Researcher: The target is acidic phospholipase A2 Cvv-E6a from Crotalus viridis viridis: SLVQFETLIMKIAGRSGLLWYSAYGCYCGWGGHGLPQDATDRCCFVHDCCYGKATDCNPKTVSYTYSEENGEIVCGGDNPCGTQICECDKAAAICFRDNIPSYSNKYWLFLPKNCRGDPEPC

The starting binder is a nanobody: QVQLQESGGGLVQAGGSLRLSCTTSGFDIEQYTGSWFRQAPGEEREFVGAIVFLIDRTYYADSVKGRFTISRDNAKNTFYLQMNSLKTEDTAVYYCAAFQSFLFLDPSERPRAYWGQGTQVTVSS

Here is the predicted structure of the unmutated complex.
């Protein structure tokens, strides 16, 4: 679920997804369009694509199971679609963490009208 | 429909204090992040601070940390920016803004950022 996504962002990237990734670039927090603006925005583009591959559940509401092992989130449980969503969320949180050095406030609260170009294929 | 209106701006001496208010209507405040930005002439708009209402957490730009405080009054649908120890470089038009948290986005909706009209703060030496 998106509540669990916020939890994973906090655990893995050390910052609030609700604050920093709800309205970033063209793809973070939005069902987006145009070209991703930077590496962080591309994290969100890939995450959106990942959610689109999960057809057996609602990615925003499905509750999934994970454990924490040696500082790593390990997805897994009885719901295959939930596990798929957990992997999407884990990958995005890692991507956010890895791209914190290039995170730029100029893309925070970015206006959708500035999202231009042909959408990339997933 | 969402509306935001700033008030409380004005002229103040360096070292003084002001409290800005942002009165909101047309949304469930718990679904939003409230924020303050400022813009000096010829400058880009600068983040000042935010409150994520759902978790009641505040965040501040380094330039104002320790001097500015954000608070809320749910009964009045208002959040505040308390500005203390004001400096001349704090002179700017201050804007409140709100954006919906990704937890509450409908799949078919585009999240929106809503902006107030701005209130002038002038800090004189």
């Amino acid at each position: 679920s998106l509540v669990q996504f916020e939890t994973l962002i906090m655990k893995i990237a050390g910052r609030s997804g609700l604050l920093w990734y709800s309205a970033y670039g063209c793809y973070c927090g939005w069902g987006g369009h145009g070209l991703p603006q930077d590496a962080t925005d591309r994290c969100c583009f890939v995450h959106d694509c990942c959610y689109g591959k999960a057809t057996d559940c609602n990615p925003k509401t499905v509750s999934y199971t994970y454990s924490e092992e040696n500082g790593e989130i390990v997805c897994g449980g009885d719901n295959p679609c939930g596990t798929q969503i957990c992997e999407c969320d884990k990958a995005a949180a890692i991507c956010f963490r890895d791209n914190i050095p290039s995170y730029s406030n100029k893309y925070w609260l970015f206006l959708p009208k500035n999202c231009r170009g042909d959408p990339e294929p997933c | 429909q969402v509306q935001l209106q700033e008030s409380g701006g004005g002229l103040v001496q360096a070292g003084g204090s002001l409290r800005l208010s942002c009165t909101t209507s047309g949304f469930d405040i718990e679904q939003y992040t409230g924020s303050w930005f400022r813009q000096a002439p010829g400058e880009e708009r600068e983040f000042v601070g935010a409150i994520v209402f759902l978790i009641d957490r505040t965040y501040y730009a380094d330039s104002v940390k320790g001097r500015f405080t954000i608070s809320r009054d749910n009964a009045k649908n208002t959040f505040y920016l308390q500005m203390n120890s004001l400096k001349t470089e704090d002179t700017a038009v201050y804007y409140c803004a709100a954006f919906q948290s990704f937890l509450f986005l409908d799949p078919s909706e585009r999240p929106r950022a809503y902006w107030g009209q701005g209130t002038q703060v002038t800090v004189s030496s």

Where do they meet?

Modeller: Numbering each chain sequentially, the binder's CDR3 loop sets Phe102 and Leu103 against a hydrophobic patch around target Leu2, Phe5 and Leu18. CDR2 meets target Ser16, Leu18 and Leu19, while framework aromatics cover target Trp20, Trp108 and Leu109. All structures and outcomes here are computed, without experimental confirmation.

Researcher: Binder Ser101, in CDR3, grazes target Leu18 and Ser22. Is binding lost with Ser101Asp?

Modeller: Yes, predicted binding declines, and no reliable pose emerges. A charge may be unwelcome beside that leucine.

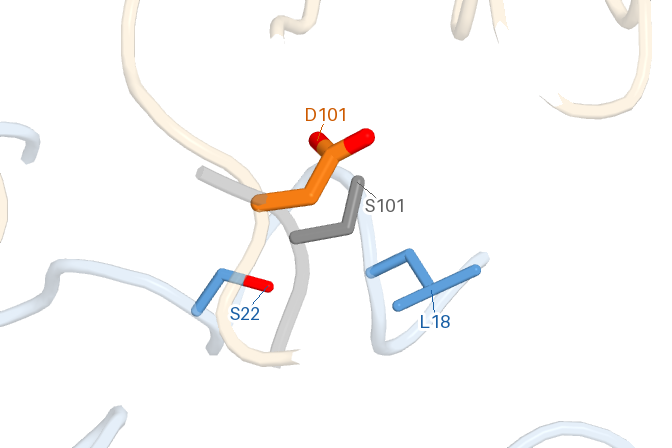
Ser101Asp, with the old side chain gray, the new one orange, and target Leu18 and Ser22 blue. Dashes in these pictures mark polar contacts in a single prediction; the text counts only contacts that most of the models share.

Researcher: In CDR2, Tyr59 rests against target Ser16 and Leu19. What's the verdict on Tyr59Asp?

Modeller: Unfavourable, with weaker predicted binding. The pose is uncertain, but aspartate probably cannot replace the ring's broad surface.

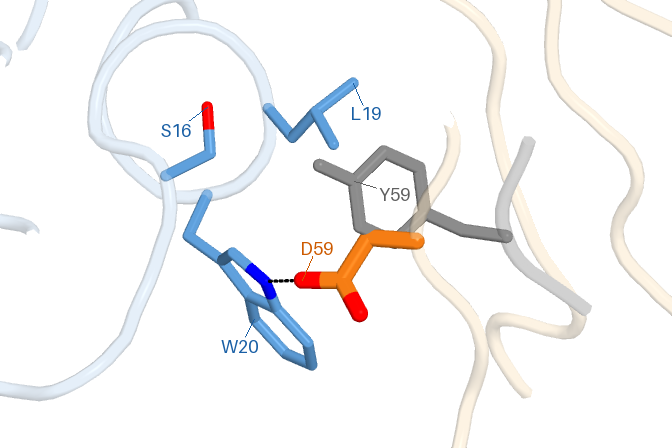
Tyr59Asp with target Ser16, Leu19 and Trp20.

Researcher: Back to binder Ser101, beside target Leu18 and Ser22. True or false: Ser101Met weakens binding.

Modeller: True, in the prediction, with no dependable pose. Since charged and hydrophobic replacements both suffer, space may be the limit.

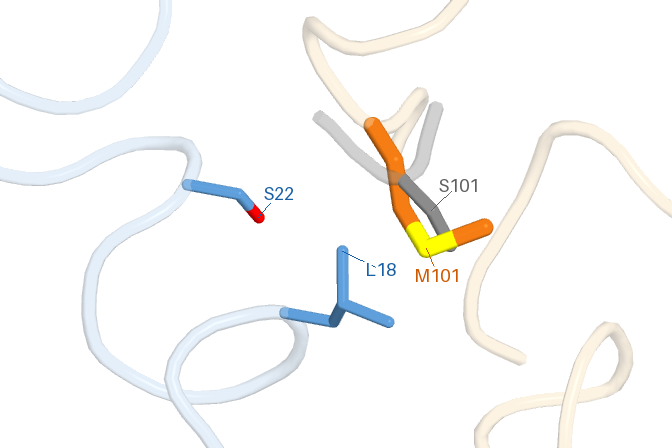
Ser101Met with target Leu18 and Ser22.

Researcher: CDR3's Phe102 contacts target Leu2, Phe5, Glu6, Gly17, Leu18 and Ser22. Would Phe102Trp strengthen the grip?

Modeller: No, the modelled grip weakens. Placement is unresolved, though the larger indole may not fit.

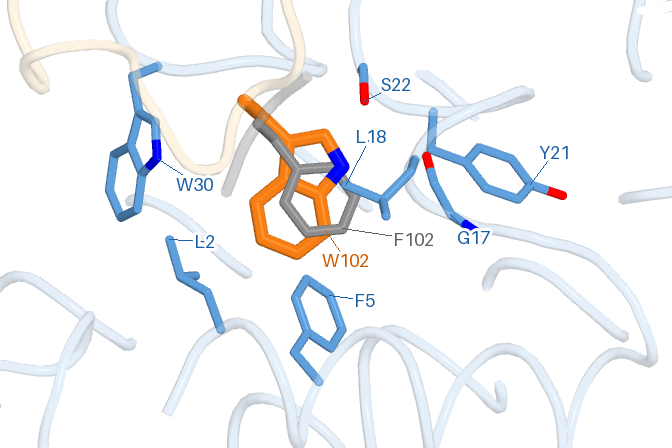
Phe102Trp with target residues including Leu2, Phe5 and Leu18.

Researcher: CDR3's Pro111 leans on target Trp30. Is binding lost with Pro111Phe?

Modeller: No, it's predicted to be preserved. Phenylalanine finds no lasting contact, suggesting that the proline's contact is dispensable. The edit is not kept.

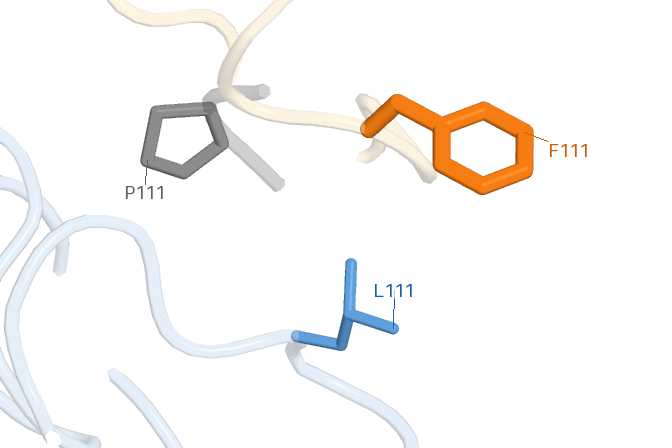
Pro111Phe with target Leu111, the old binder overlaid on the new pose.

Researcher: CDR3's Phe99 spans target Leu19, Ser22, Trp108 and Leu109. What's the verdict on Phe99Leu?

Modeller: Unfavourable: computed binding weakens, without a trustworthy pose. Leucine may be too small to bridge those two stretches.

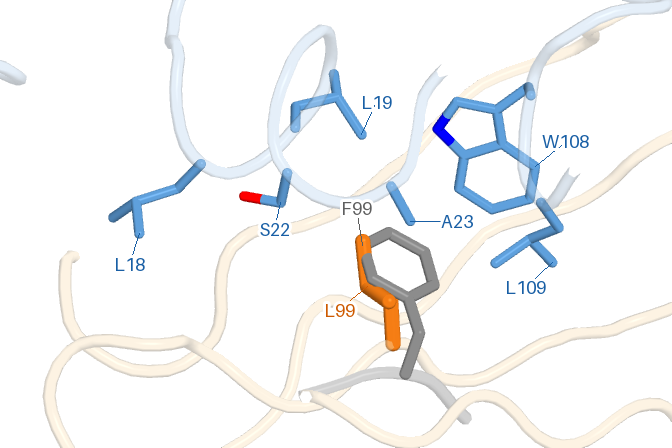
Phe99Leu with target residues including Leu19, Trp108 and Leu109.

Researcher: True or false: Tyr59Leu, replacing the ring against target Ser16 and Leu19, makes a weaker binder.

Modeller: True, it's predicted to be weaker. Its contacts are uncertain, but hydrophobicity alone seems insufficient here.

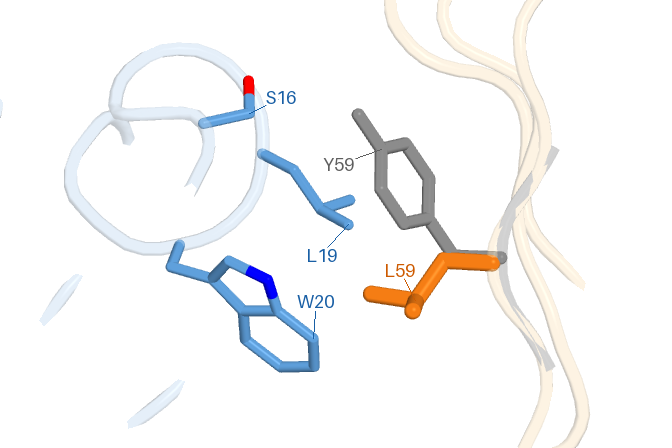
Tyr59Leu overlaid on the earlier pose, with target Ser16, Leu19 and Trp20.

Researcher: Binder Leu103 touches target Leu2, Val3 and Leu18; CDR2's Arg57 and CDR3's Pro107 have no stable partners. Would Arg57Gly + Leu103His + Pro107Glu tighten the grip?

Modeller: No, predicted binding stays roughly where it was. His103 meets target Leu2 and Lys60, with a backbone hydrogen bond to the lysine, perhaps offsetting lost hydrophobic packing. The other two positions remain unengaged, and nothing carries forward.

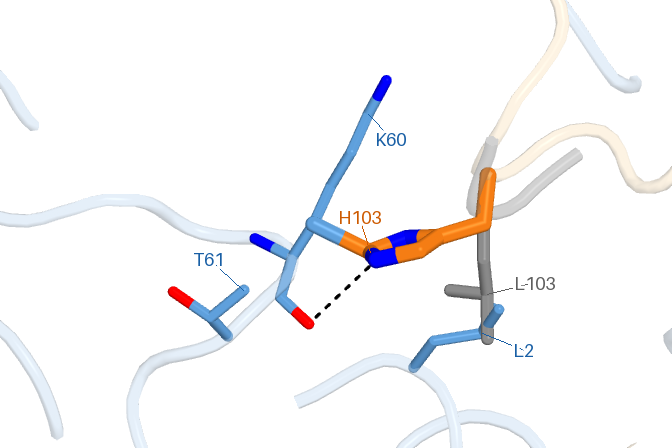
Leu103His with target Leu2, Lys60 and Thr61, the old binder overlaid on the new pose.

Researcher: CDR3's Arg110 skims target Trp30, His33 and Pro112. Is binding lost with Arg110His?

Modeller: No, modelled binding holds. Histidine settles against target Trp30, apparently adding little, so arginine stays.

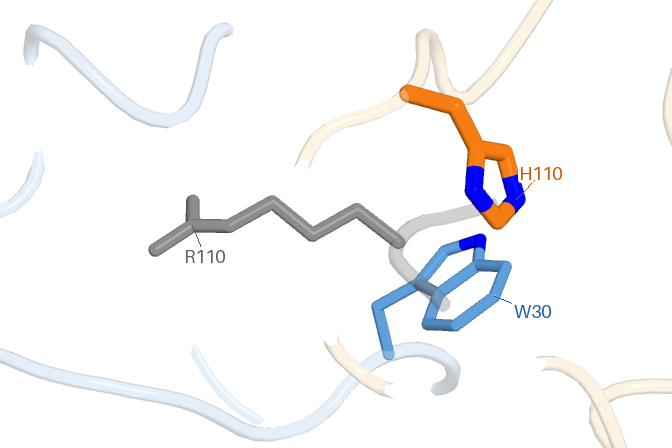
Arg110His with target Trp30, the old binder overlaid on the new pose.

Researcher: Binder Phe102 and Leu103 share the hydrophobic patch, while CDR2's Phe53 lacks a steady partner. What's the verdict on Phe53Gly + Phe102Asn + Leu103Ile?

Modeller: Neutral: predicted binding is about unchanged. Gly53 stays unengaged and Asn102 only brushes the target, but Ile103 picks up target Phe5 and Gly17, and binder Phe104 reaches target Lys60. These contacts may compensate for the missing ring at 102. The starting sequence remains the working design.

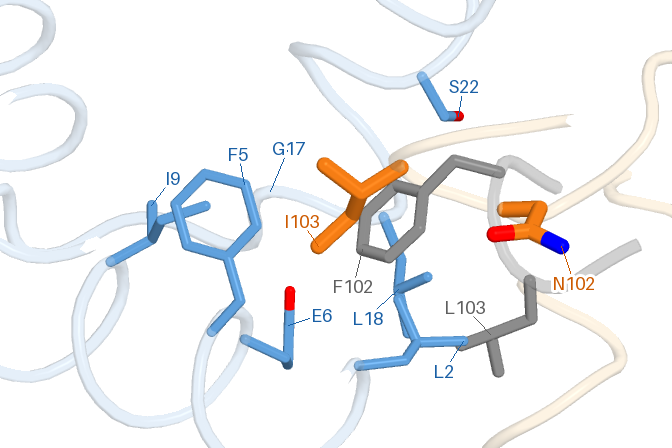
Leu103Ile + Phe102Asn around target Leu2, Phe5 and Leu18, the old binder overlaid on the new pose.

Researcher: True or false: Tyr59Ile, again opposite target Ser16 and Leu19, weakens binding.

Modeller: True, computed binding falls, leaving no clear pose. Aspartate, leucine and isoleucine all fall short, suggesting that tyrosine's ring, reach or hydroxyl matters.

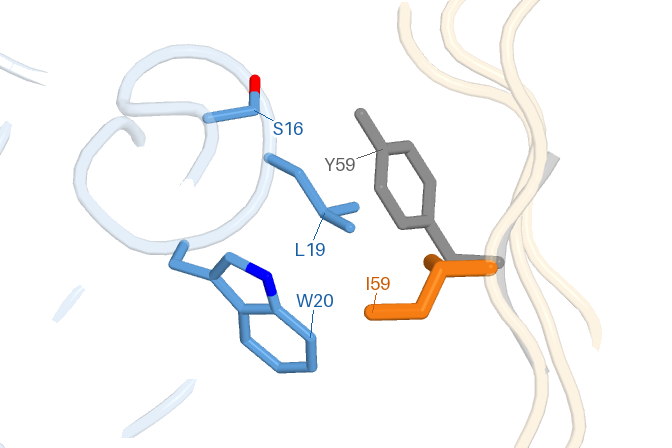
Tyr59Ile overlaid on the earlier pose, with target Ser16, Leu19 and Trp20.

Researcher: CDR3's Phe104 has no consistent target contact. Would Phe104Ala strengthen the grip?

Modeller: Yes, predicted binding strengthens, and this becomes the working design. Ala104 touches target Trp30, to which binder Ser101 gains a backbone hydrogen bond. Binder Ile55 reaches target Leu18 and binder Tyr59 hydrogen-bonds to target Ser16, though binder Leu105 leaves target Gly29. Removing bulk probably lets the loops settle better.

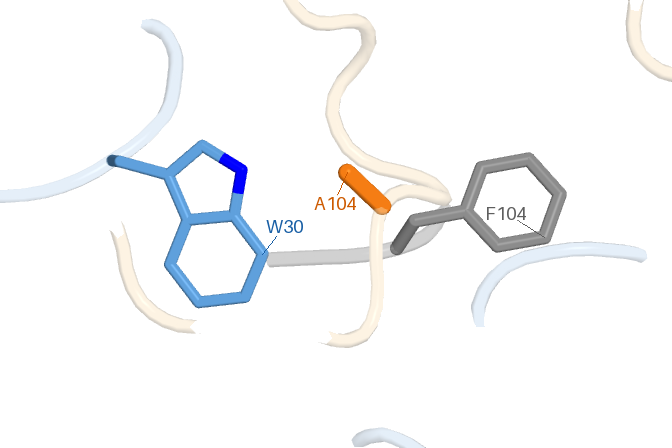
Phe104Ala with target Trp30.

Researcher: Binder Phe102 and Leu103 still cover the patch, now including target Ile9, and binder Arg110 is unengaged. Is binding lost with Phe102Asn + Leu103Ile + Arg110Pro?

Modeller: Yes, modelled binding declines, and the pose shifts. Asn102 keeps a backbone hydrogen bond to target Ser22, Ile103 spreads across the patch, and Pro110 grazes target Trp30 and Pro112. Both newly gained hydrogen bonds disappear, as does Ala104's contact with target Trp30, possibly outweighing the new packing. No single edit can be blamed.

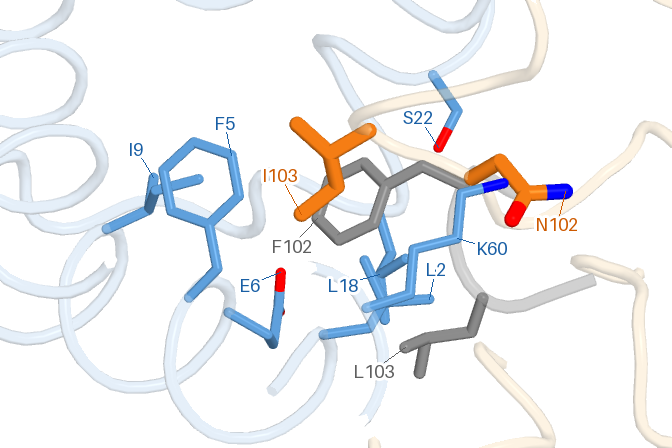
Phe102Asn + Leu103Ile with target residues including Phe5, Ile9 and Ser22.

Researcher: In the working design, Phe99 lies against target Trp108 and Leu109. What's the verdict on Phe99Leu here?

Modeller: Strongly unfavourable, with far weaker predicted binding and no credible pose. Losses in both backgrounds suggest that this position needs an aromatic ring.

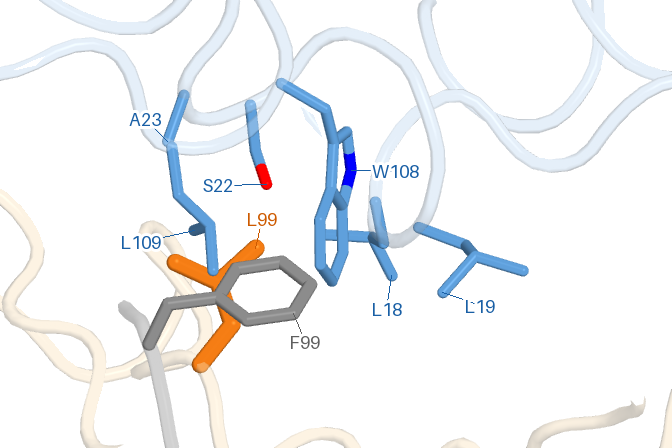
Phe99Leu with target residues including Ser22, Trp108 and Leu109.

Researcher: Binder Ile55 touches target Leu18, while binder Phe99 and Phe102 sit as just described. True or false: Ile55Leu + Phe99Tyr + Phe102Ile weakens binding.

Modeller: True, it's expected to weaken. Leu55 retains its contact, Tyr99 adds a hydrogen bond to target Leu19's backbone, and Ile102 moves to target Gly29 and Trp30. Binder Tyr59 and Ser101 lose their hydrogen bonds. Poorer coverage of the patch may contribute, but the edits' effects cannot be separated.

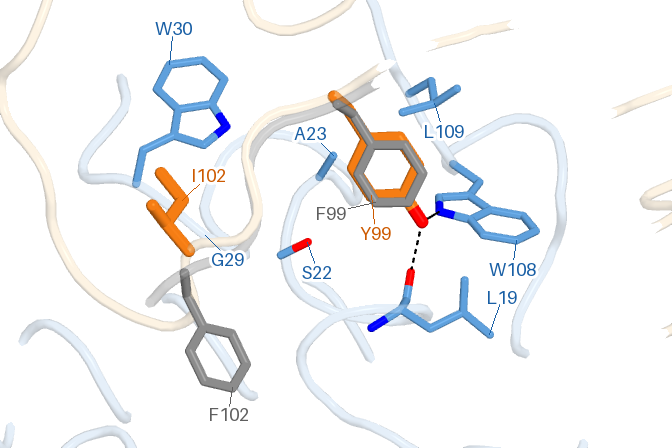
Phe102Ile + Phe99Tyr with target residues including Leu19, Trp30 and Trp108.

Researcher: Binder Ala104 rests on target Trp30. Would Ala104Gly strengthen the grip?

Modeller: No, the predicted grip weakens. The pose shifts, losing that contact and the hydrogen bonds from binder Tyr59 and Ser101. Alanine may offer some packing without phenylalanine's bulk or glycine's flexibility.

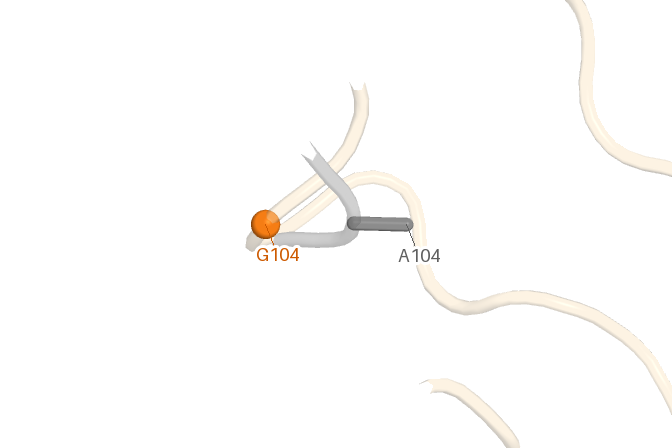
Ala104Gly, the old binder overlaid on the new pose, with no target residue near enough to draw.

Researcher: CDR1's Thr33 brushes target Leu18 and Leu19, and binder Phe102 and Leu103 occupy the patch. Is binding lost with Thr33Val + Phe102Asn + Leu103Ile?

Modeller: No, predicted binding rises greatly, and all three edits are kept. Ile103 nestles among target Phe5, Gly17, Leu18, Tyr21 and Phe96, with a backbone-to-backbone hydrogen bond to target Gly29. Asn102 retains only the backbone bond to target Ser22. Binder Leu54 gains target Leu2 and Val3, and binder Ile55 gains target Glu6. Together these apparently outweigh losing the hydrogen bonds from binder Tyr59 and Ser101, and Ala104's contact with target Trp30.

The same pair at 102 and 103 is neutral with Phe53Gly in the starting design and unfavourable with Arg110Pro, so context seems decisive. Val33 still only brushes the target, so its contacts don't explain the difference.

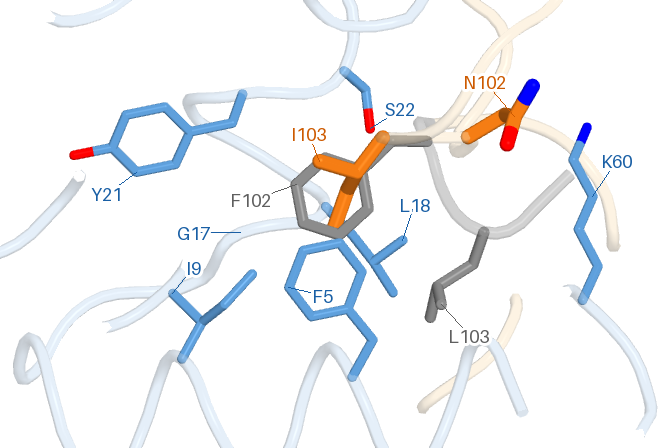
Leu103Ile + Phe102Asn around target Phe5, Leu18 and Tyr21, the old binder overlaid on the new pose.

Researcher: Which design is best overall?

Modeller: Thr33Val + Phe102Asn + Leu103Ile + Phe104Ala, with a confidently modelled interface and far stronger predicted binding than the start: QVQLQESGGGLVQAGGSLRLSCTTSGFDIEQYVGSWFRQAPGEEREFVGAIVFLIDRTYYADSVKGRFTISRDNAKNTFYLQMNSLKTEDTAVYYCAAFQSNIALDPSERPRAYWGQGTQVTVSS

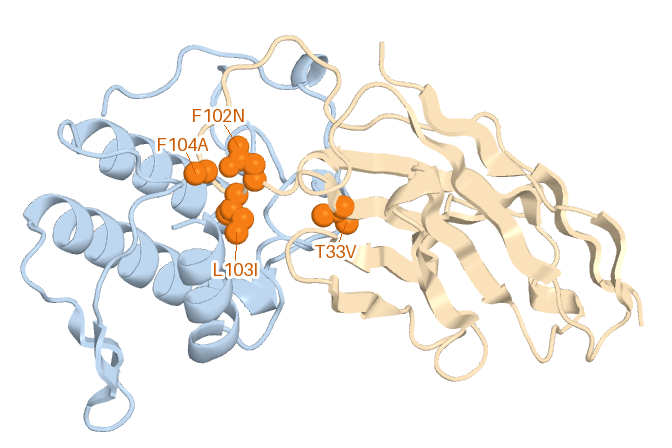
The final complex, with the target pale blue, the binder pale orange and the changed side chains as orange spheres.

Researcher: What does this target want from a binder?

Modeller: The predictions favour a hydrophobic side chain against target Phe5 and Leu18, supplied by binder Phe102 or, in suitable company, Ile103 beside Asn102. Aliphatic Leu54 and Ile55 in CDR2 cover the target's first helix. Binder Tyr59 and Phe99 seem best left aromatic, while the unedited framework residues Phe37, Phe47 and Trp115 together cover target Trp20, Trp108 and Leu109.

Alanine is preferred at binder position 104, where it finally touches target Tyr51. Hydrogen bonds complete the modelled interface: binder Leu105 to target Asp48 and Lys60, binder Ser108 to target Trp30, and binder Arg112 to the backbone of target Gly25 and Phe110.

In the binder, the predictions disfavour aspartate or methionine at 101, tryptophan at 102, glycine at 104, and removing the rings at 59 or 99.